The target is the Roadblock/LAMTOR2 domain-containing protein from Nitrosopumilales.

Target sequence: MSDSNYDKVKHLVEVEDDILAVFTVALGRENHMENLSIAKNAKITENFVDNIFAKLQGNFRNMKEELERDNILGRLKWTINETERIRTLIIYEKDRAVFVLIKSTTSLSDTVDNILGYYYESEDPPKDLFRI

Starting minibinder sequence: SEERRQLAIRLLKEVIAVNSERGDDVEARRARKALEFVRASPGDPEALAKNLRFAFFLIKRFLRRQADEYGDPEAAALLEALRAQQ

The two are predicted to dock like this:
């Protein structure tokens, strides 16, 4: 995947009110955020985002390794962690993961379908399966 | 280009009108924001190219829905025409 895919998601921070922050994490051995972009109106700090990443960093690589083992399921494309206040969408590229922090206050399908549709350049309309 | 910008403006207005009439306030709001950014000064070509990319993503999704869900042959033809310009 190229940086143009990340640039598309980074642009969504400017146009989607529900996106709080976007950053990348290399899938190598380092556990730090790169390319952090915080939404202008999110009223959150880099330290707040660091604290959320600290909670997630222990497991996202392990999940990729386990799900891809023996190539039964194919490559892991993306995951979502839904808590009462924050959705975390993780999109897995070859050498990095793109993290998108989203307010949990709106329909899952409205925001996540828009992000994934734009990222993968899908012409499909939003899917009902994410409604509710 | 200025021609693509004007096309995006015309098509986003249609996206807004149809989604507003249909009660799809989320898609209408997204299209309104995309329109605002495309109308911004054309003196920033990098910003314009970025904004047009998002605008045409919304337009193509809309046309696909019009063609598939609402059976609109004009939307299907326009979608094919936009694909050919890539």
């Amino acid at each position: 995947m190229s940086d143009s895919n990340y640039d598309k998601v980074k642009h969504l921070v400017e146009v989607e009110d529900d996106i709080l922050a976007v950053f990348t994490v290399a899938l190598g051995r380092e556990n730090h955020m790169e390319n952090l972009s915080i939404a202008k109106n999110a009223k959150i700090t880099e330290n707040f985002v660091d604290n959320i990443f600290a909670k997630l960093q222990g497991n996202f690589r392990n999940m990729k390794e386990e799900l891809e083992r023996d190539n039964i399921l194919g490559r892991l494309k993306w995951t979502i962690n839904e808590t009462e206040r924050i959705r975390t969408l993780i999109i897995y590229e070859k050498d990095r993961a793109v993290f998108v922090l989203i307010k949990s206050t709106t329909s899952l399908s409205d925001t996540v379908d828009n992000i994934l549709g734009y990222y993968y350049e899908s012409e499909d309309p939003p899917k009902d399966l994410f409604r509710i | 280009s200025e021609e693509r910008r004007q096309l995006a403006i015309r098509l986003l207005k249609e996206v807004i009108a149809v989604n507003s009439e249909r009660g799809d306030d989320v898609e209408a709001r997204r299209a309104r924001k995309a329109l605002e950014f495309v109308r911004a000064s054309p003196g920033d070509p990098e910003a314009l190219a970025k904004n047009l990319r998002f605008a045409f993503f919304l337009i193509k999704r809309f046309l696909r829905r019009q063609a598939d869900e609402y059976g609109d042959p004009e939307a299907a033809a326009l979608l094919e025409a936009l694909r050919a310009q890539q």

Every structure and every change in binding described here is a computed prediction rather than a measurement.

Q: What does K33L do in helix 2 of the binder?

A: K33 forms a salt bridge with target D17. The edit is predicted to diminish binding, so the starting design remains the running best. The mutant cannot be placed reliably on the target, perhaps because leucine has no charge to pair with the aspartate.

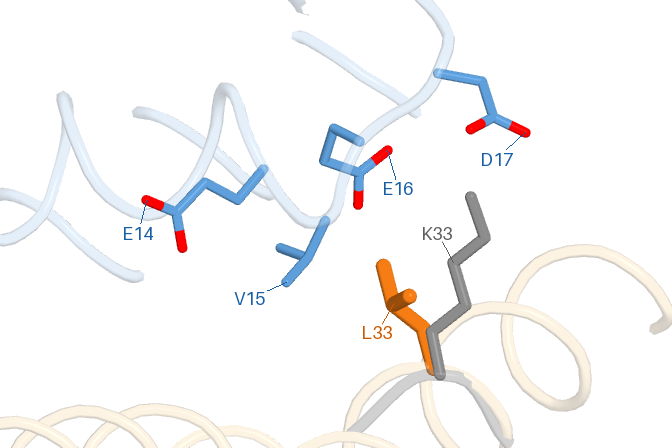
K33L near target V15, E16 and D17, with the old side chain in gray, the new one in orange and target residues in blue. Dashes in these pictures mark polar contacts in a single prediction; some don't hold up in repeat predictions, and the text doesn't count them.

Q: How does L7P, in helix 1, fare?

A: Binder L7 has no stable contact with the target. Predicted binding is essentially unchanged, and the edit is dropped. Proline makes no lasting contact either, but the binder shifts. Its K33 gains packing against target V15 and its K60 pairs with target E121, while its V26 leaves target D110 and its R61 leaves target E123 and P126. These gains and losses may cancel.

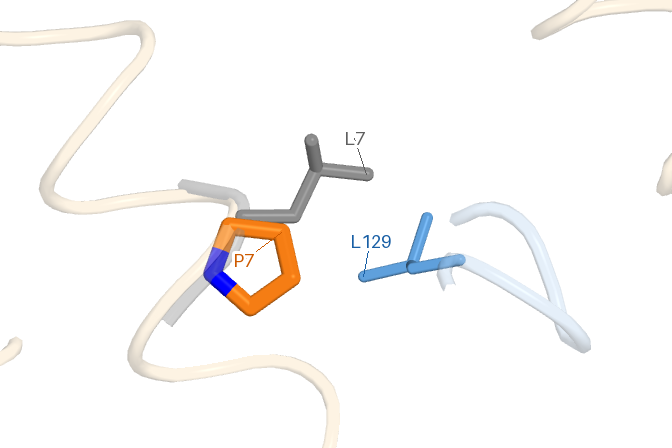
L7P, shown with target L129.

Q: What happens when F54Y and K60Y are made together in helix 3?

A: Binder F54 sits against target H11, L12, V15 and Y118, and binder K60 rests on target E123. The mutant ranks better and becomes the running best. Y54 keeps the packing, adds a hydrogen bond to target N114 and makes a backbone hydrogen bond to target Y118. Y60 finds no steady partner in this model. Elsewhere, binder K33 gains contact with target V15, and binder R61 loses contact with target E123. Tyrosine at 54, which adds a hydroxyl while preserving the ring, is a plausible source of the gain, but neither edit is tested alone.

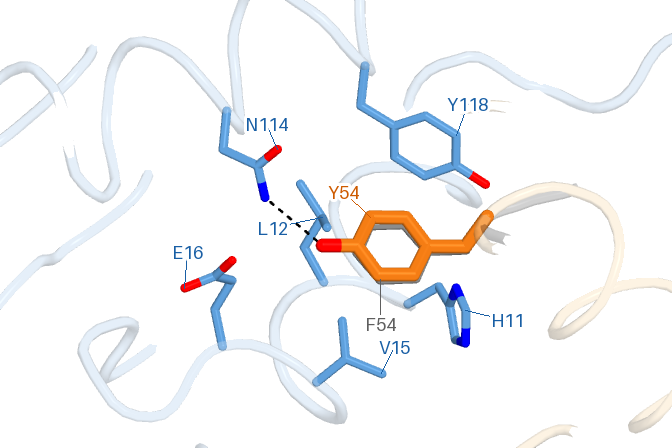
F54Y among target H11, L12, V15, N114 and Y118.

Q: What does L7P do with those two tyrosines in place?

A: Binder L7 still has no lasting contact with the target. Here the edit is predicted to boost binding, and it is carried forward. P7 lies against target L129. Binder R4 also reaches that leucine and hydrogen-bonds to the backbone of target P126, which binder F56 now touches. Proline tends to bend or break helices, so it may reshape helix 1 to meet this target loop. The benefit evidently depends on the rest of the binder, since the same edit is neutral in the starting design.

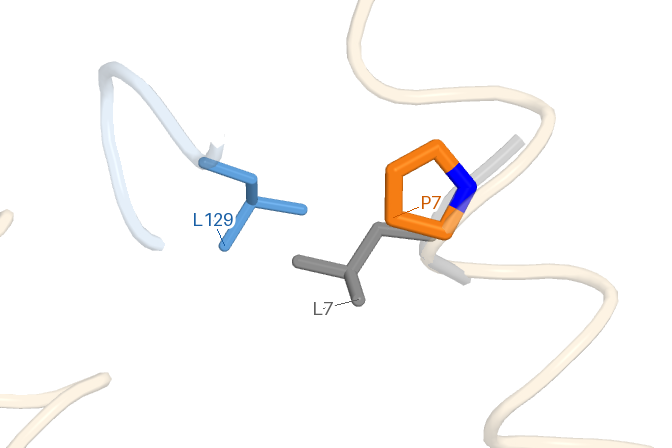
L7P, shown with target L129.

Q: Does A81V, in helix 4, make a difference?

A: Binder A81 has no regular partner on the target. The edit is predicted to be tolerated, without a gain, and is not kept. Valine finds no partner either, which probably explains why its extra bulk matters little.

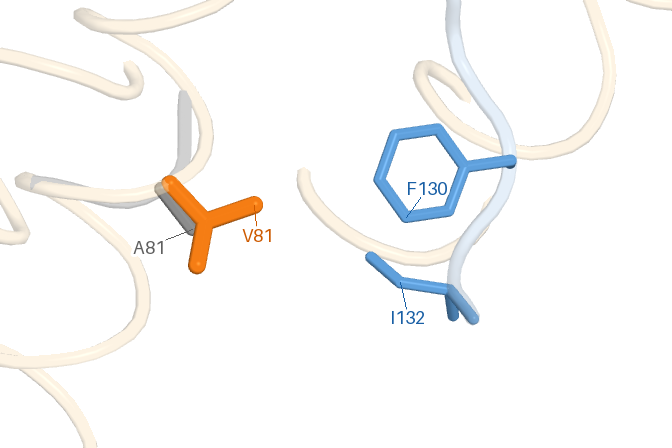
A81V, shown with target F130 and I132.

Q: What comes of R53K, which exchanges one positive side chain for another in helix 3?

A: Binder R53 leans on target Y118. The mutant ranks about the same, so arginine stays. Lysine forms a salt bridge with target D124 but also comes close to the positive charge of target K8. That repulsion and the lost packing may offset the new attraction.

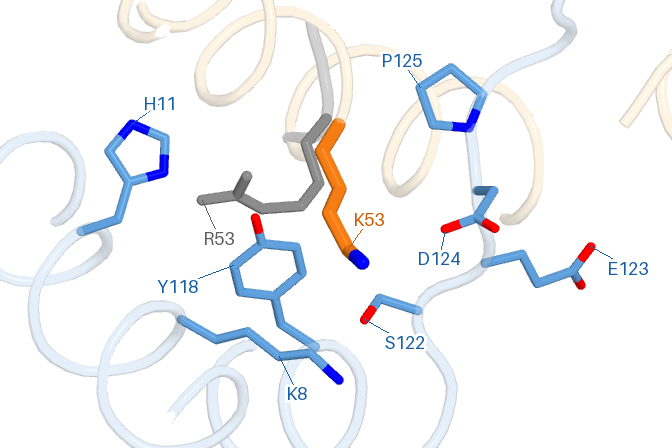
R53K near target K8, Y118 and D124.

Q: How does Y60R, also in helix 3, compare?

A: In the running best, binder Y60 now lies against target E123 and hydrogen-bonds to the backbone of target D124. Predicted binding is about unchanged, and tyrosine is retained. Arginine preserves both interactions, adds a hydrogen bond to the backbone of target E123 and forms salt bridges with target E121 and E123. The added contacts bring no clear benefit, possibly because charged groups must shed water in order to pair.

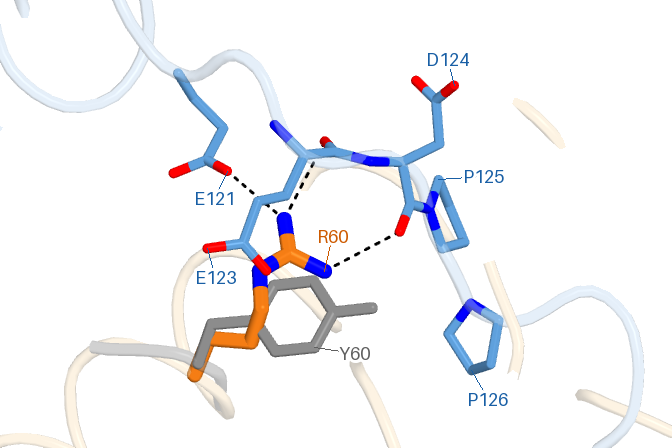
Y60R beside target E121, E123 and D124.

Q: What is the effect of combining V26A in helix 2 with F57L in helix 3?

A: Binder V26 touches target D110, while binder F57 covers target G117, Y118 and S122. The pair is predicted to be severely damaging and is discarded. No dependable bound arrangement emerges. Both edits shrink a nonpolar side chain, and leucine may cover the surface over a glycine less well than a flat ring does, but the two effects cannot be separated.

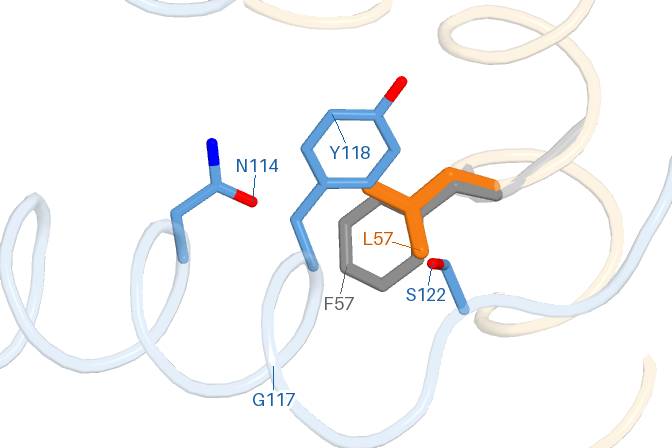
F57L near target G117, Y118 and S122.

Q: What about Q85Y, near the end of helix 4?

A: Binder Q85 nestles against target P126 and D128, and its backbone hydrogen-bonds to that of target K127. The mutant ranks far worse, leaving the running best as it is. Its position on the target is uncertain. A bulky, rigid ring may not fit where glutamine lets the two backbones meet.

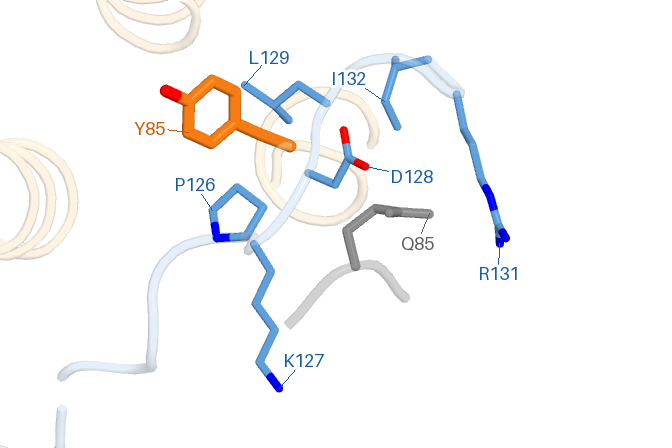
Q85Y beside target P126, K127 and D128.

Q: What follows from Y60G in helix 3?

A: Binder Y60 contacts target E123 and the backbone of target D124. The edit is expected to reduce affinity and is not adopted. Glycine holds neither contact. Binder R4 also loses target P126 and L129, and binder R64 loses its salt bridge with target E123. Since tyrosine and arginine perform similarly, the position seems to need a side chain long enough to reach the target loop. Glycine may also loosen the helix.

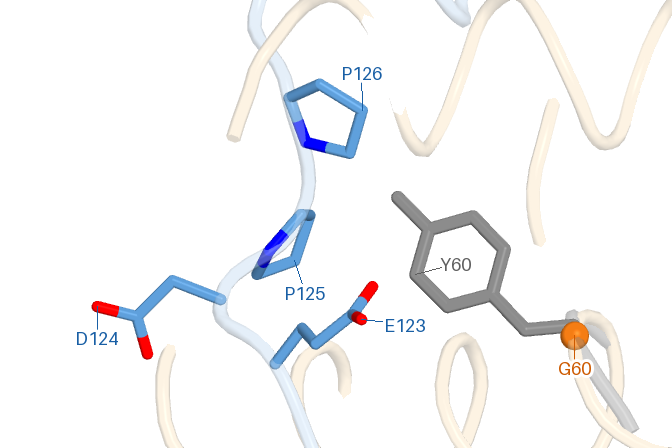
Y60G, shown with target E123, D124 and P126.

Q: How do Y54H and F57S fare together in helix 3?

A: Binder Y54 contacts target H11, L12, V15 and Y118 and hydrogen-bonds to target N114, while binder F57 lies over target G117, Y118 and S122. Predicted binding is greatly reduced, and neither edit is kept. The model gives no trustworthy placement for this mutant. Smaller, more polar side chains probably leave a largely nonpolar patch poorly covered, though either edit could account for most of the loss.

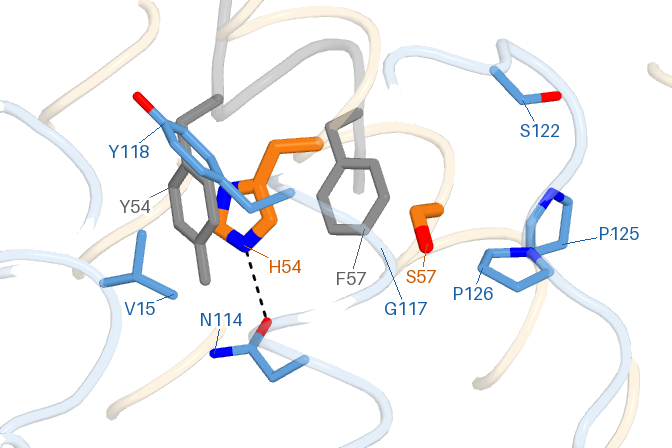
Y54H and F57S, shown with target V15, N114, G117 and Y118.

Q: What does Y54L do on its own?

A: Binder Y54 spans two target helices, touching H11, L12 and V15 on one and N114 and Y118 on the other. The edit is predicted to diminish binding sharply, so tyrosine stays. No reliable complex is obtained. Leucine is nonpolar, but it lacks the broad ring shared by phenylalanine and tyrosine, as well as tyrosine's hydroxyl. This suggests that hydrophobicity alone is not enough here.

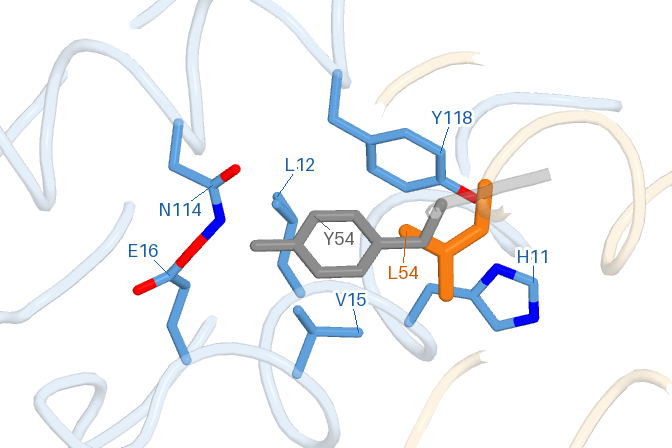
Y54L among target H11, L12, V15, N114 and Y118.

Q: Does P42A, in the loop between binder helices 2 and 3, make a difference?

A: P42 makes no persistent contact with the target. The edit is predicted to be advantageous and joins the running best. Alanine makes no such contact either, so the contacts do not explain the gain. A less constrained loop might let the helices settle more favorably.

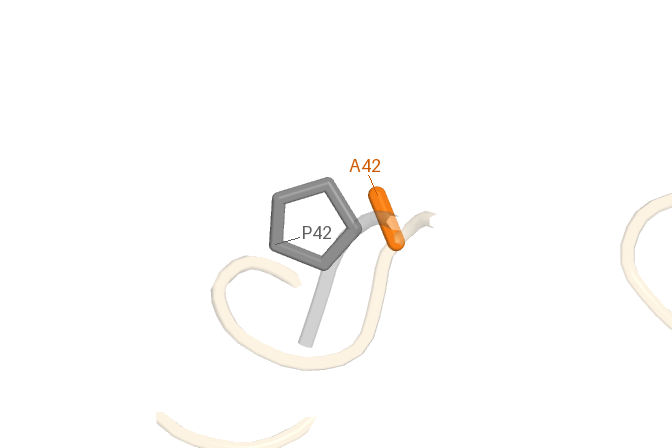
P42A, with no target residue close enough to be drawn.

Q: What happens with R83K in helix 4?

A: Binder R83 both rests against target E123 and forms a salt bridge with it. The mutant ranks far worse and is set aside. Lysine keeps the salt bridge but loses the packing. In addition, binder R4 lets go of target P126 and L129, and binder Q86 no longer lies against target D124. Arginine's broad, flat tip may help position the target loop in a way that charge alone cannot.

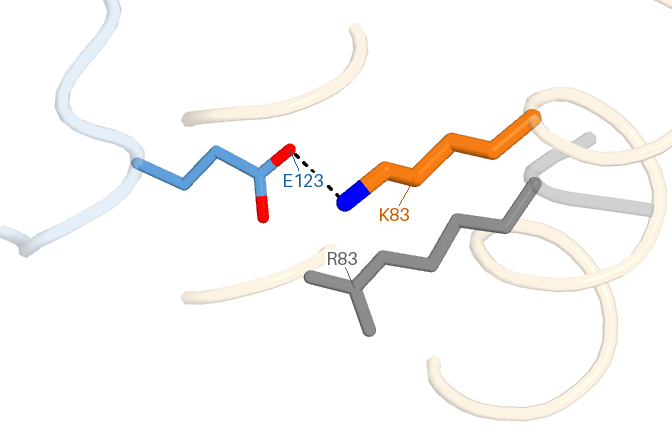
R83K, shown with target E123.

Q: How does F56I, in helix 3, turn out?

A: Binder F56 presses against target P125, P126 and L129. Predicted binding is reduced, and phenylalanine is retained. Isoleucine touches the same residues, so a change of partners is not the explanation. An aromatic face may simply fit against the proline rings better than a branched side chain does.

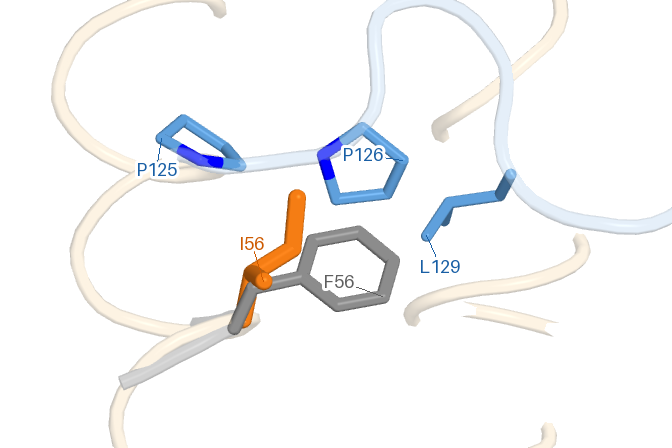
F56I beside target P125, P126 and L129.

Q: What results from pairing R30K in helix 2 with L58M in helix 3?

A: Binder R30 forms a salt bridge with target E16, hydrogen-bonds to the backbone of target D110 and lies against target N114, which binder L58 only grazes. The pair is expected to reduce affinity greatly and is not carried forward. K30 merely brushes target E16, D110 and T111, and M58 remains in marginal contact with target N114. Binder R4, Q85 and Q86 also lose interactions with target L129, K127 and E123, respectively. Lysine probably cannot bridge several partners as arginine does, though methionine may share the responsibility.

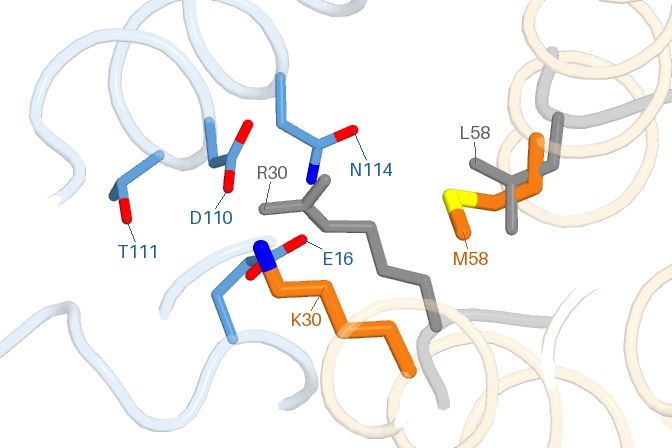
R30K and L58M near target E16, D110, T111 and N114.

The best design overall carries L7P, P42A, F54Y and K60Y. It ranks far better than the starting design, and its interface is predicted with confidence.

Final sequence: SEERRQPAIRLLKEVIAVNSERGDDVEARRARKALEFVRASAGDPEALAKNLRYAFFLIYRFLRRQADEYGDPEAAALLEALRAQQ

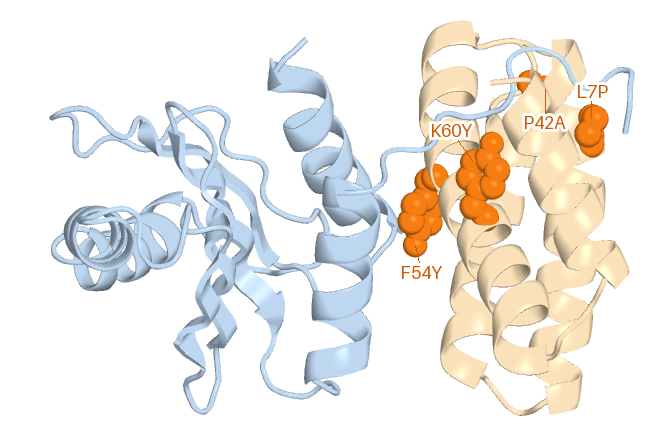
The final complex, with the target in pale blue, the binder in pale orange and the side chains that differ from the start as orange spheres.

Against this target, the predictions favor an aromatic core on binder helix 3. Tyrosine at 54 covers target H11, L12, V15 and Y118 while bonding to target N114. Phenylalanine at 57 lies over target G117 and Y118, and phenylalanine at 56 meets target P125, P126 and L129.

Around that core, they favor positive side chains facing the target's acidic residues: binder R30 for target E16, binder K33 for target D17 and binder R83 for target E123. The target loop from E123 to L129 is best served by a long side chain at binder position 60, either tyrosine or arginine, and by glutamine at 85. With both tyrosines present, proline at 7 brings binder helix 1 into contact with that loop. Away from the interface, alanine is preferred to proline at 42.

The predictions argue against replacing the core rings with smaller side chains, and against leucine at 33, glycine at 60 or tyrosine at 85. They also caution against treating lysine as equivalent to arginine: the exchange is tolerated at binder position 53 but strongly disfavored at 83 and, together with L58M, at 30.